# A minibinder on the helical face of a DUF4332 domain

The surface this binder covers is a largely helical face of a DUF4332 domain-containing protein from Eubacterium, where nonpolar side chains lie among acidic ones. The binder, 81 residues long, meets it with its second and third helices and an N-terminal loop. Every structure and effect described here is a model's prediction, and no binding has been measured.

Target sequence: MLRQSYDERTAAILQEFGEDGLKLAEKYGDDLARIIDNLEPTETKKAVSLINSYGDDALYLFKKGKDANEVKKIAEGGLSETRVVQKQ

Starting binder: MSSRRPSREELREFEALFRRRARDYRRRKGLGGAAAAERIDRIIRVAARLLLHFMRLSNRFDPDNLERIVETFLDRIERRA

Co-folded model of the target and the binder:
Amino acid sequence: MLRQSYDERTAAILQEFGEDGLKLAEKYGDDLARIIDNLEPTETKKAVSLINSYGDDALYLFKKGKDANEVKKIAEGGLSETRVVQKQ
Amino acid sequence: MSSRRPSREELREFEALFRRRARDYRRRKGLGGAAAAERIDRIIRVAARLLLHFMRLSNRFDPDNLERIVETFLDRIERRA
């Protein structure tokens, strides 16, 4: 019966990764891997959430070297700011 | 207090474990095909980083637990395919 605690830890980790994490890993591949390599662990969860919410726009900003706080601010500031960055 | 990144060595070892278990898993399940192997490899590069980071952030890192985590994760990947 003690293996139930072991299974609970595994389930919790997989829950945090989620189906959305699998979709992002499949869709973005090495681009996402390189972004994660450049982030602190506390930033990585935020980055995955932002990329899940804003898709290619968030990925683009991370590829340009923005950190998660900068990407969040730009994305929450609206599409017009994101579109200006993309046009340039 | 900031969480430390996994070391390159920890990541390399975790990726190697993932790839080894993925090969064994595919063999046991009779799953072949170059497309399936490429899909799993692409996912493993990201998944190894995310899982290792989440284990460190959650203070749930346990080296004795790695094989179960990897096999459970591969079962989840197969259900998506």

All mutations are in the binder. Each mutant is made from the running best and compared with it, beginning with the starting design.

## The polar contacts of helix 2

The first mutant combines R39L with N65V. R39, on helix 2, forms a salt bridge with target E26, while N65, on helix 3, has no steady partner. Predicted binding is weaker, and the model cannot place the binder reliably. Leucine cannot pair with a carboxylate, but either mutation could be responsible.

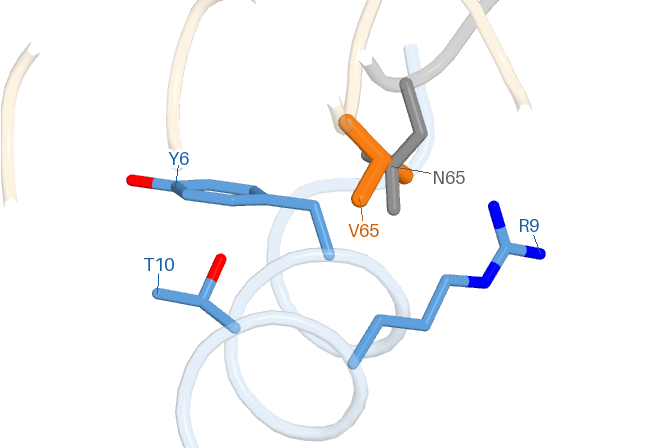
N65V near target Y6, R9 and T10, with the old side chain gray, the new one orange and target residues blue. Only one of the repeated predictions is pictured each time, with dashes for its possible hydrogen bonds; only those that persist from model to model count as bonds in the text.

R49Q alters a helix 2 arginine that lies along target A33 and I36 and pairs with D37; D62L changes a loop residue with no regular target contact. Together they are predicted to be harmful. The binder's position becomes uncertain, plausibly because neutral glutamine gives up the salt bridge, although D62L may contribute.

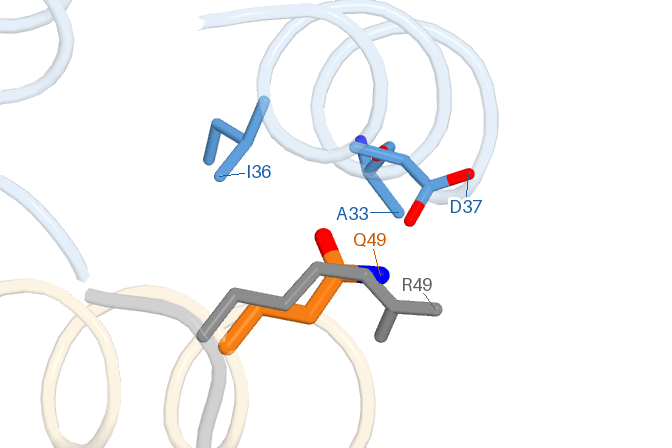
R49Q beside target A33, I36 and D37.

Next come H53L and T72Y. On helix 2, H53 rests against target P41 and hydrogen-bonds to T44, whereas T72 on helix 3 has no lasting contact. Binding is predicted to weaken, and no dependable arrangement emerges. Leucine has no hydrogen-bonding group to offer T44, and the bulky tyrosine may add difficulties of its own.

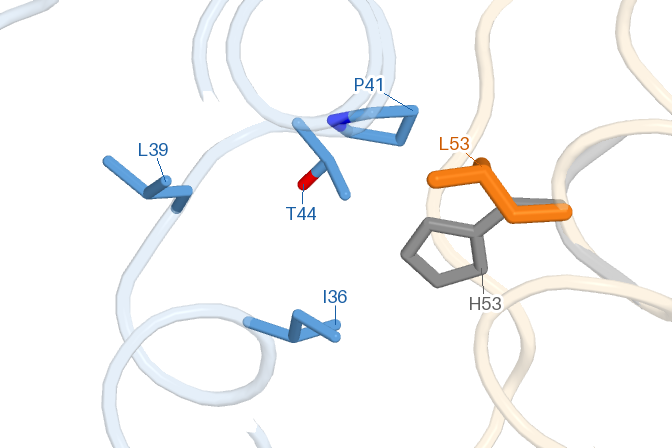
H53L among target I36, L39, P41 and T44.

N65V now appears alone, at a position with no steady hold on the target. It is predicted to be probably harmful, and the docking is again uncertain. The contacts do not explain this, but it cautions against blaming R39L for the whole of the first result.

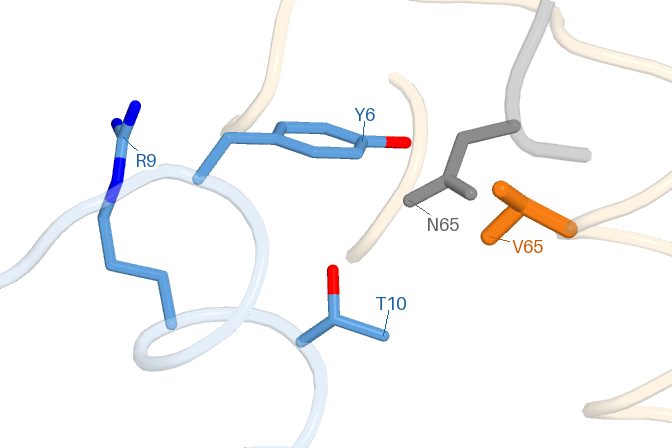
N65V with target Y6, R9 and T10.

R45N replaces the helix 2 partner of target D30, and I77P replaces a helix 3 residue that touches target L22. This mutant has weaker predicted binding, with no well-defined complex. Asparagine cannot keep the salt bridge, and proline may distort helix 3 because it lacks a backbone NH.

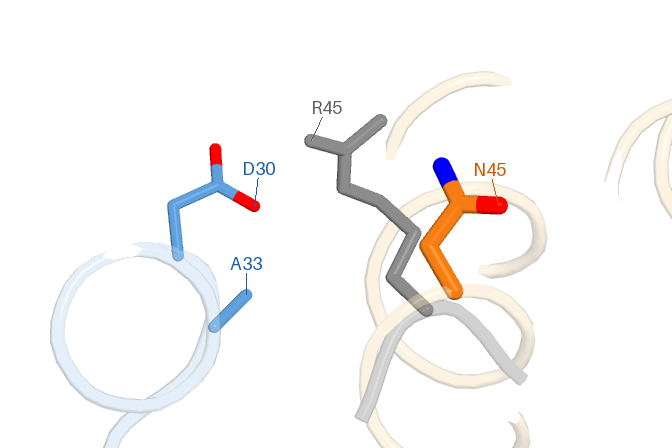
R45N beside target D30 and A33.

R49A and L50F change neighbours on helix 2: R49 reaches target A33, I36 and D37, and L50 also leans on I36. The prediction is for weaker binding. The model finds no trustworthy placement, and loss of the D37 salt bridge, shared with R49Q, is a possible cause. The larger ring at position 50 could also interfere.

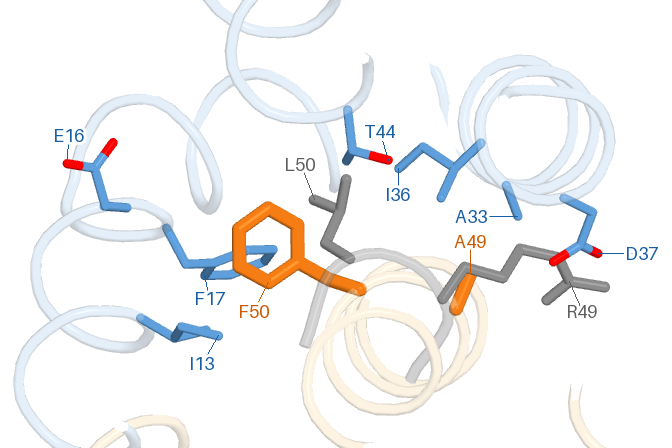
L50F and R49A with target residues including F17, A33, I36 and D37.

## Helix 3 and the nonpolar middle

R68Q and R76L exchange two arginines on helix 3. R68 pairs with target D7, while R76 pairs with E19 and hydrogen-bonds to the backbone of L14. Predicted binding is much stronger, and this mutant becomes the running best, carrying both mutations forward. Q68 hydrogen-bonds to the backbone of target S5 and lies against Y6, and L76 settles onto G18 and L22. Elsewhere, binder R5 gains contact with target N38, and binder F54 with T44. Exposed salt bridges compete with water, so closer packing may be worth more here, though the credit cannot be divided between the mutations.

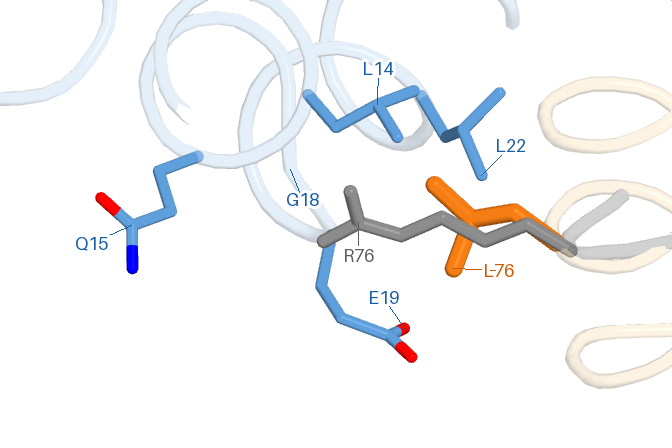
R76L among target L14, Q15, G18, E19 and L22.

M55L changes a helix 2 methionine that only grazes target I13. The mutation is predicted to be harmful. Leucine grazes I13 too, and binder L50 gains target G21, but the recently acquired contacts of R5 with N38 and F54 with T44 disappear. The branched side chain may shift the helix, although its own contacts offer little explanation.

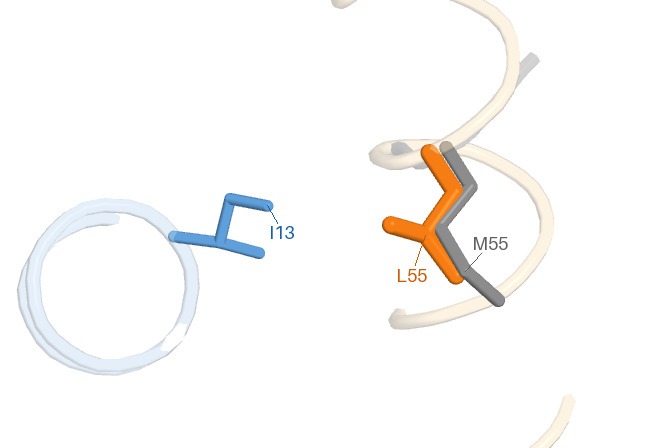
M55L next to target I13.

R4F, in the N-terminal loop, is paired with L51A on helix 2. The old residues merely brush target P41 and I13, respectively. Predicted binding falls sharply. F4 lies against target E40 and A51 has no steady contact; binder V46 loses G29, while F54 leaves T44 and K45 for L14. Shortening L51 may remove support for the helix, and an aromatic ring is an unpromising partner for glutamate.

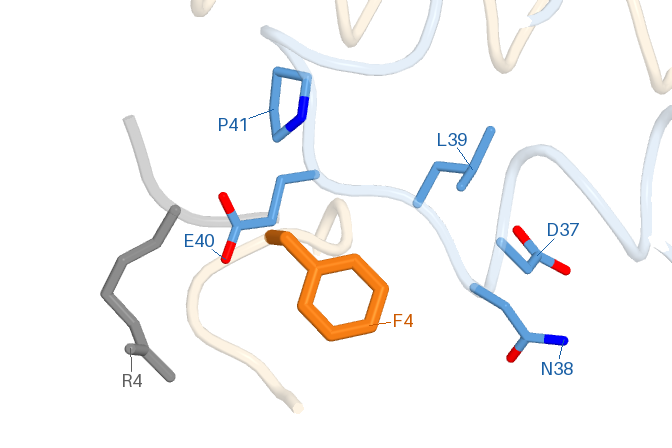
R4F near target D37, N38, L39, E40 and P41.

F73L and R80W both fall on helix 3. F73 covers target L14 and F17, and R80 lies along L22 and K23 while pairing with E19. The combination is predicted to be very harmful. L73 now touches L22 instead, W80 meets E19 and K23 without a salt bridge, and binder F54 loses T44. Reduced nonpolar cover and the missing charge are both plausible costs.

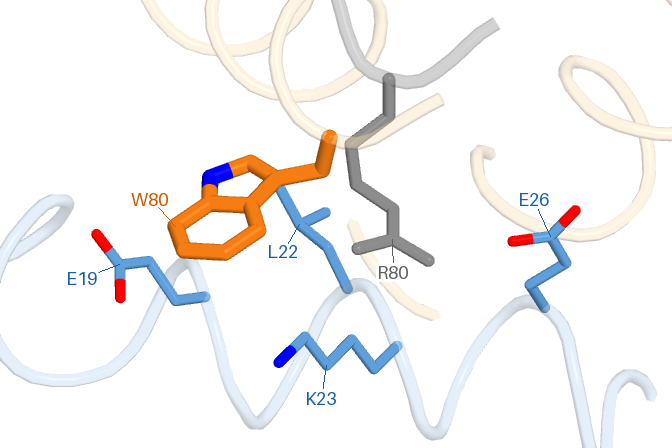
R80W with target E19, L22, K23 and E26.

S3Y replaces a loop serine that lightly touches target E40, P41 and T42. It comes with H53L, at the histidine that contacts I36 and P41 and hydrogen-bonds to T44. Much weaker binding is predicted, and the complex is no longer well defined. The T44 hydrogen bond may again be missed, or tyrosine may crowd the same patch.

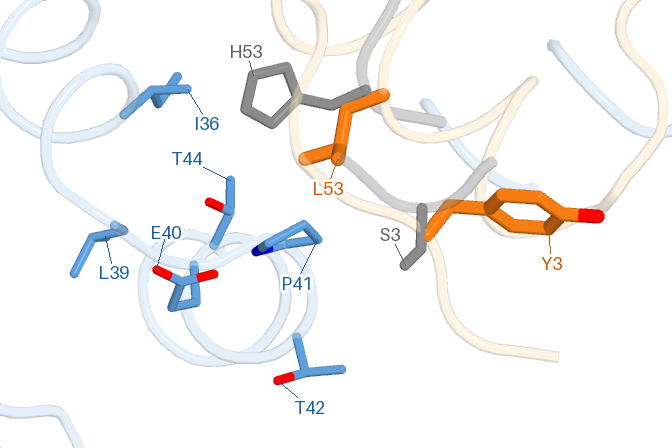
H53L and S3Y around target I36, L39, E40, P41, T42 and T44.

M55L returns alongside Q68R. M55 skims target I13, and Q68 engages Y6 and the backbone of S5. Predicted binding is weaker. L55 has no steady contact, and R68 keeps Y6 but neither holds S5 nor recovers its salt bridge to D7. Binder L50 gains G21, while F54 loses T44 and K45. Since M55L alone is already unfavourable, this says little about position 68.

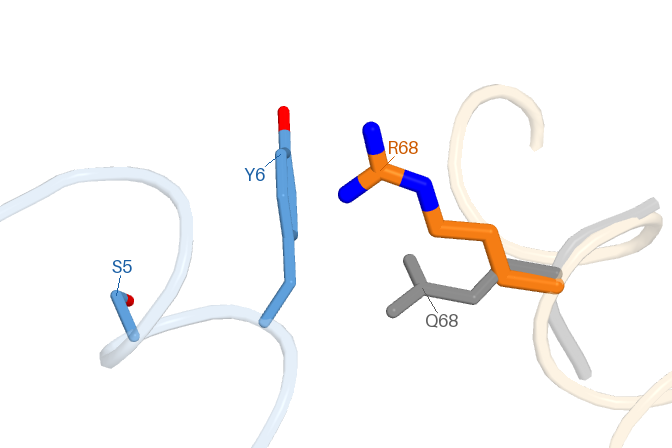
Q68R beside target S5 and Y6.

I77K changes only the helix 3 isoleucine that rests on target L22. It is predicted to be severely harmful, leaving the binder without a reliable position. The likely reason is that a charged, flexible side chain makes a poor replacement for a compact nonpolar one against leucine.

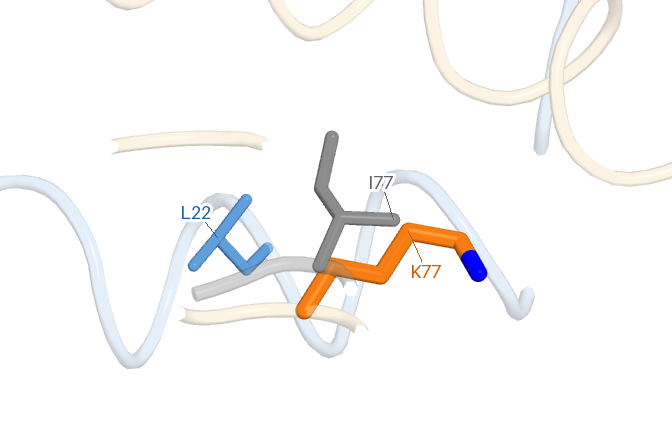
I77K next to target L22.

I77E puts the opposite charge against target L22, together with N65Y, where the asparagine just reaches D7 and T10. Here too, predicted binding is far weaker and the docking uncertain. Tyrosine may contribute, but the results with proline, lysine and glutamate all fit a need for a nonpolar, helix-compatible residue at position 77.

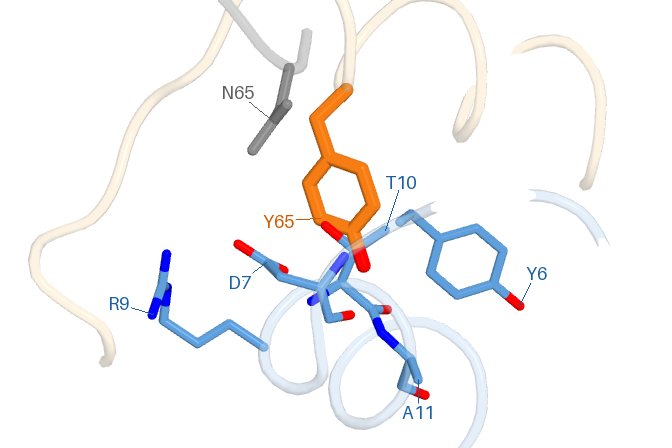
N65Y, laid onto the earlier design's pose, near target Y6, D7, R9, T10 and A11.

A47F enlarges a helix 2 residue that touches target F17. The model predicts weaker binding. The ring reaches target G21, L22 and A25 instead, binder I43 gains contact with L22, and F54 loses T44. A large side chain here may prop the helices apart, so additional contacts need not mean a better fit.

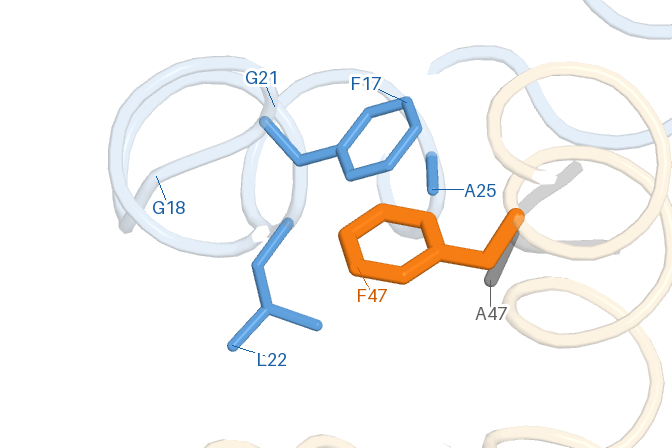
A47F among target F17, G18, G21, L22 and A25.

## The P41 patch and the length of helix 2

L57I alters the helix 2 leucine that covers target P41 and T42, while Q68H replaces the glutamine at S5 and Y6. The pair is predicted to be harmless, with binding about the same, and is not carried forward. I57 keeps both contacts, and H68 hydrogen-bonds to target D7 instead. Both positions seem to allow some latitude when their general character is preserved.

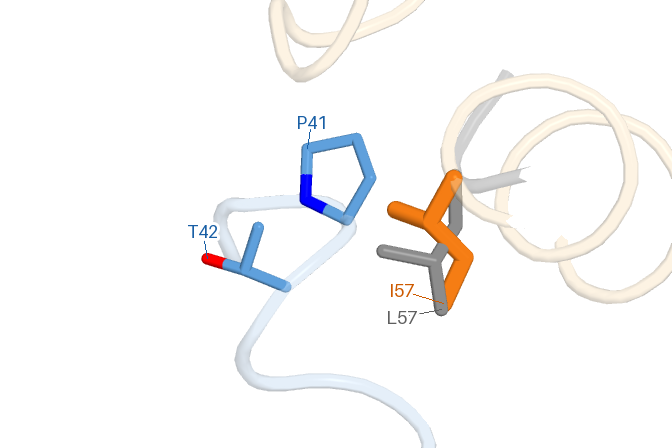
L57I against target P41 and T42.

S3P changes the loop serine at the fringe of target E40, P41 and T42. Predicted binding is stronger, and the mutation joins the running best. P3 sits against target P41, binder L57 gains K45 and F73 gains G18, although R5 loses N38. Proline probably offers a compact nonpolar surface while restraining a flexible loop.

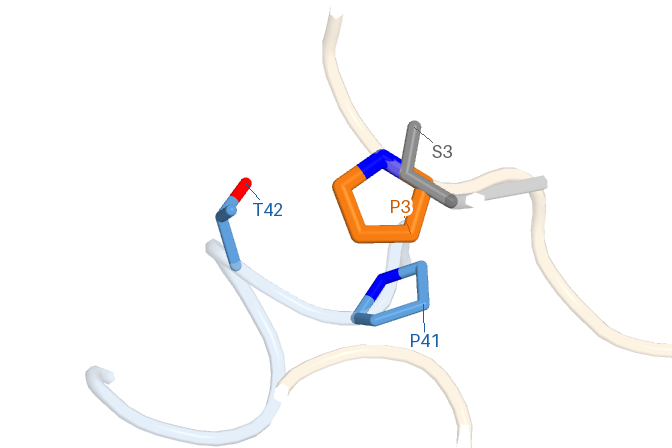
S3P beside target P41 and T42.

V46P and F54A both lie within helix 2. V46 fits among target A25, G29, L32 and A33, while F54 contacts F17, K45 and V48. The pair is predicted to be helpful, and both enter the running best. P46 keeps the valine's partners, and A54 meets I13, E16 and F17. Binder P3 gains T42, L50 gains G21 and M55 gains I13, while R39 packs less against E26 and F73 loses G18. Proline usually strains a helix, but a small bend, or removal of the bulky ring, may let this one sit closer. Neither mutation is tested alone.

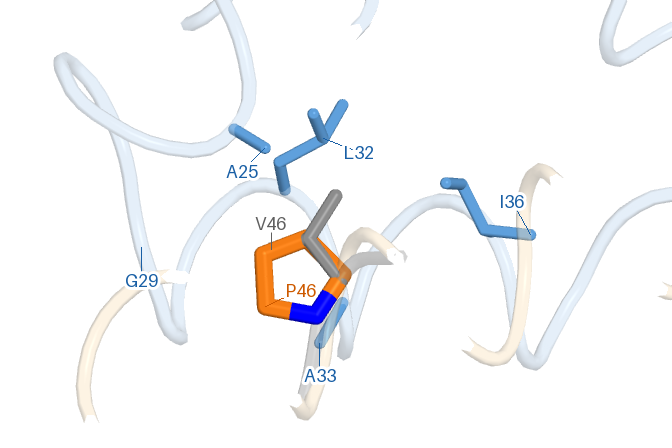
V46P among target A25, G29, L32, A33 and I36.

H53M is combined with N65V. H53 touches target I36 and P41 and hydrogen-bonds to T44; N65 by now lies against Y6 and hydrogen-bonds to T10. Predicted binding is much weaker. M53 retains only P41, and V65 touches R9. Binder I43 gains A25, but P3 loses T42, A54 loses E16, and R5 loses its backbone hydrogen bond to E40. Removing the polar partners of both threonines is a likely cause.

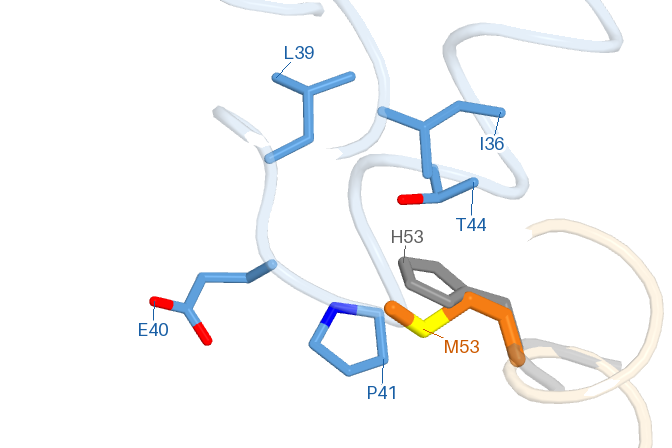
H53M with target I36, L39, E40, P41 and T44.

## The assembled interface

The best design overall carries S3P, V46P, F54A, R68Q and R76L. Its predicted binding is much stronger than that of the starting design, and its interface is modelled with confidence.

Final binder: MSPRRPSREELREFEALFRRRARDYRRRKGLGGAAAAERIDRIIRPAARLLLHAMRLSNRFDPDNLEQIVETFLDLIERRA

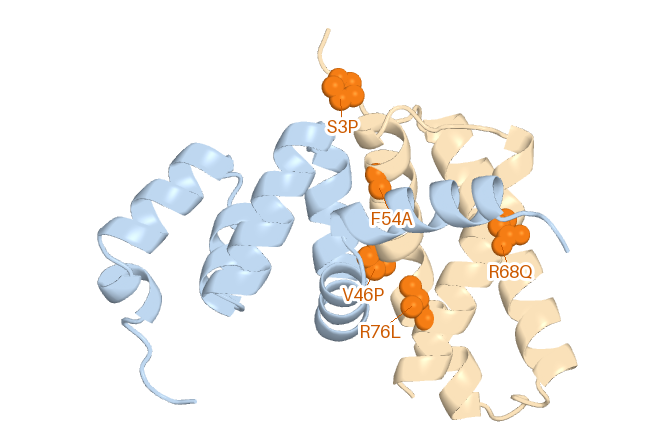
The final complex, with the target pale blue, the binder pale orange and side chains that differ from the start as orange spheres.

The predictions favor a close nonpolar fit along the middle of this surface. Binder I43, F73 and I77 gather around target L22, and L50 covers F17, G21 and I36. Compact residues suit the path of helix 2: alanine at 47, and proline at 46 together with alanine at 54. Methionine is preferred to leucine at 55, and proline suits position 3 beside target P41. Leucine at 76 with glutamine at 68 is favored over the original arginines.

Around this core, the favored design keeps binder R5, R39, R45 and R49 paired with target E40, E26, D30 and D37, and binder H53 and N65 hydrogen-bonded to target T44 and T10. Support for these is less direct, because most were changed only in pairs and R5 was never changed. The predictions argue against charge at position 77, bulk at 47, nonpolar replacements at 53 and 65, and giving up the helix 2 arginines that face the target's acidic edge.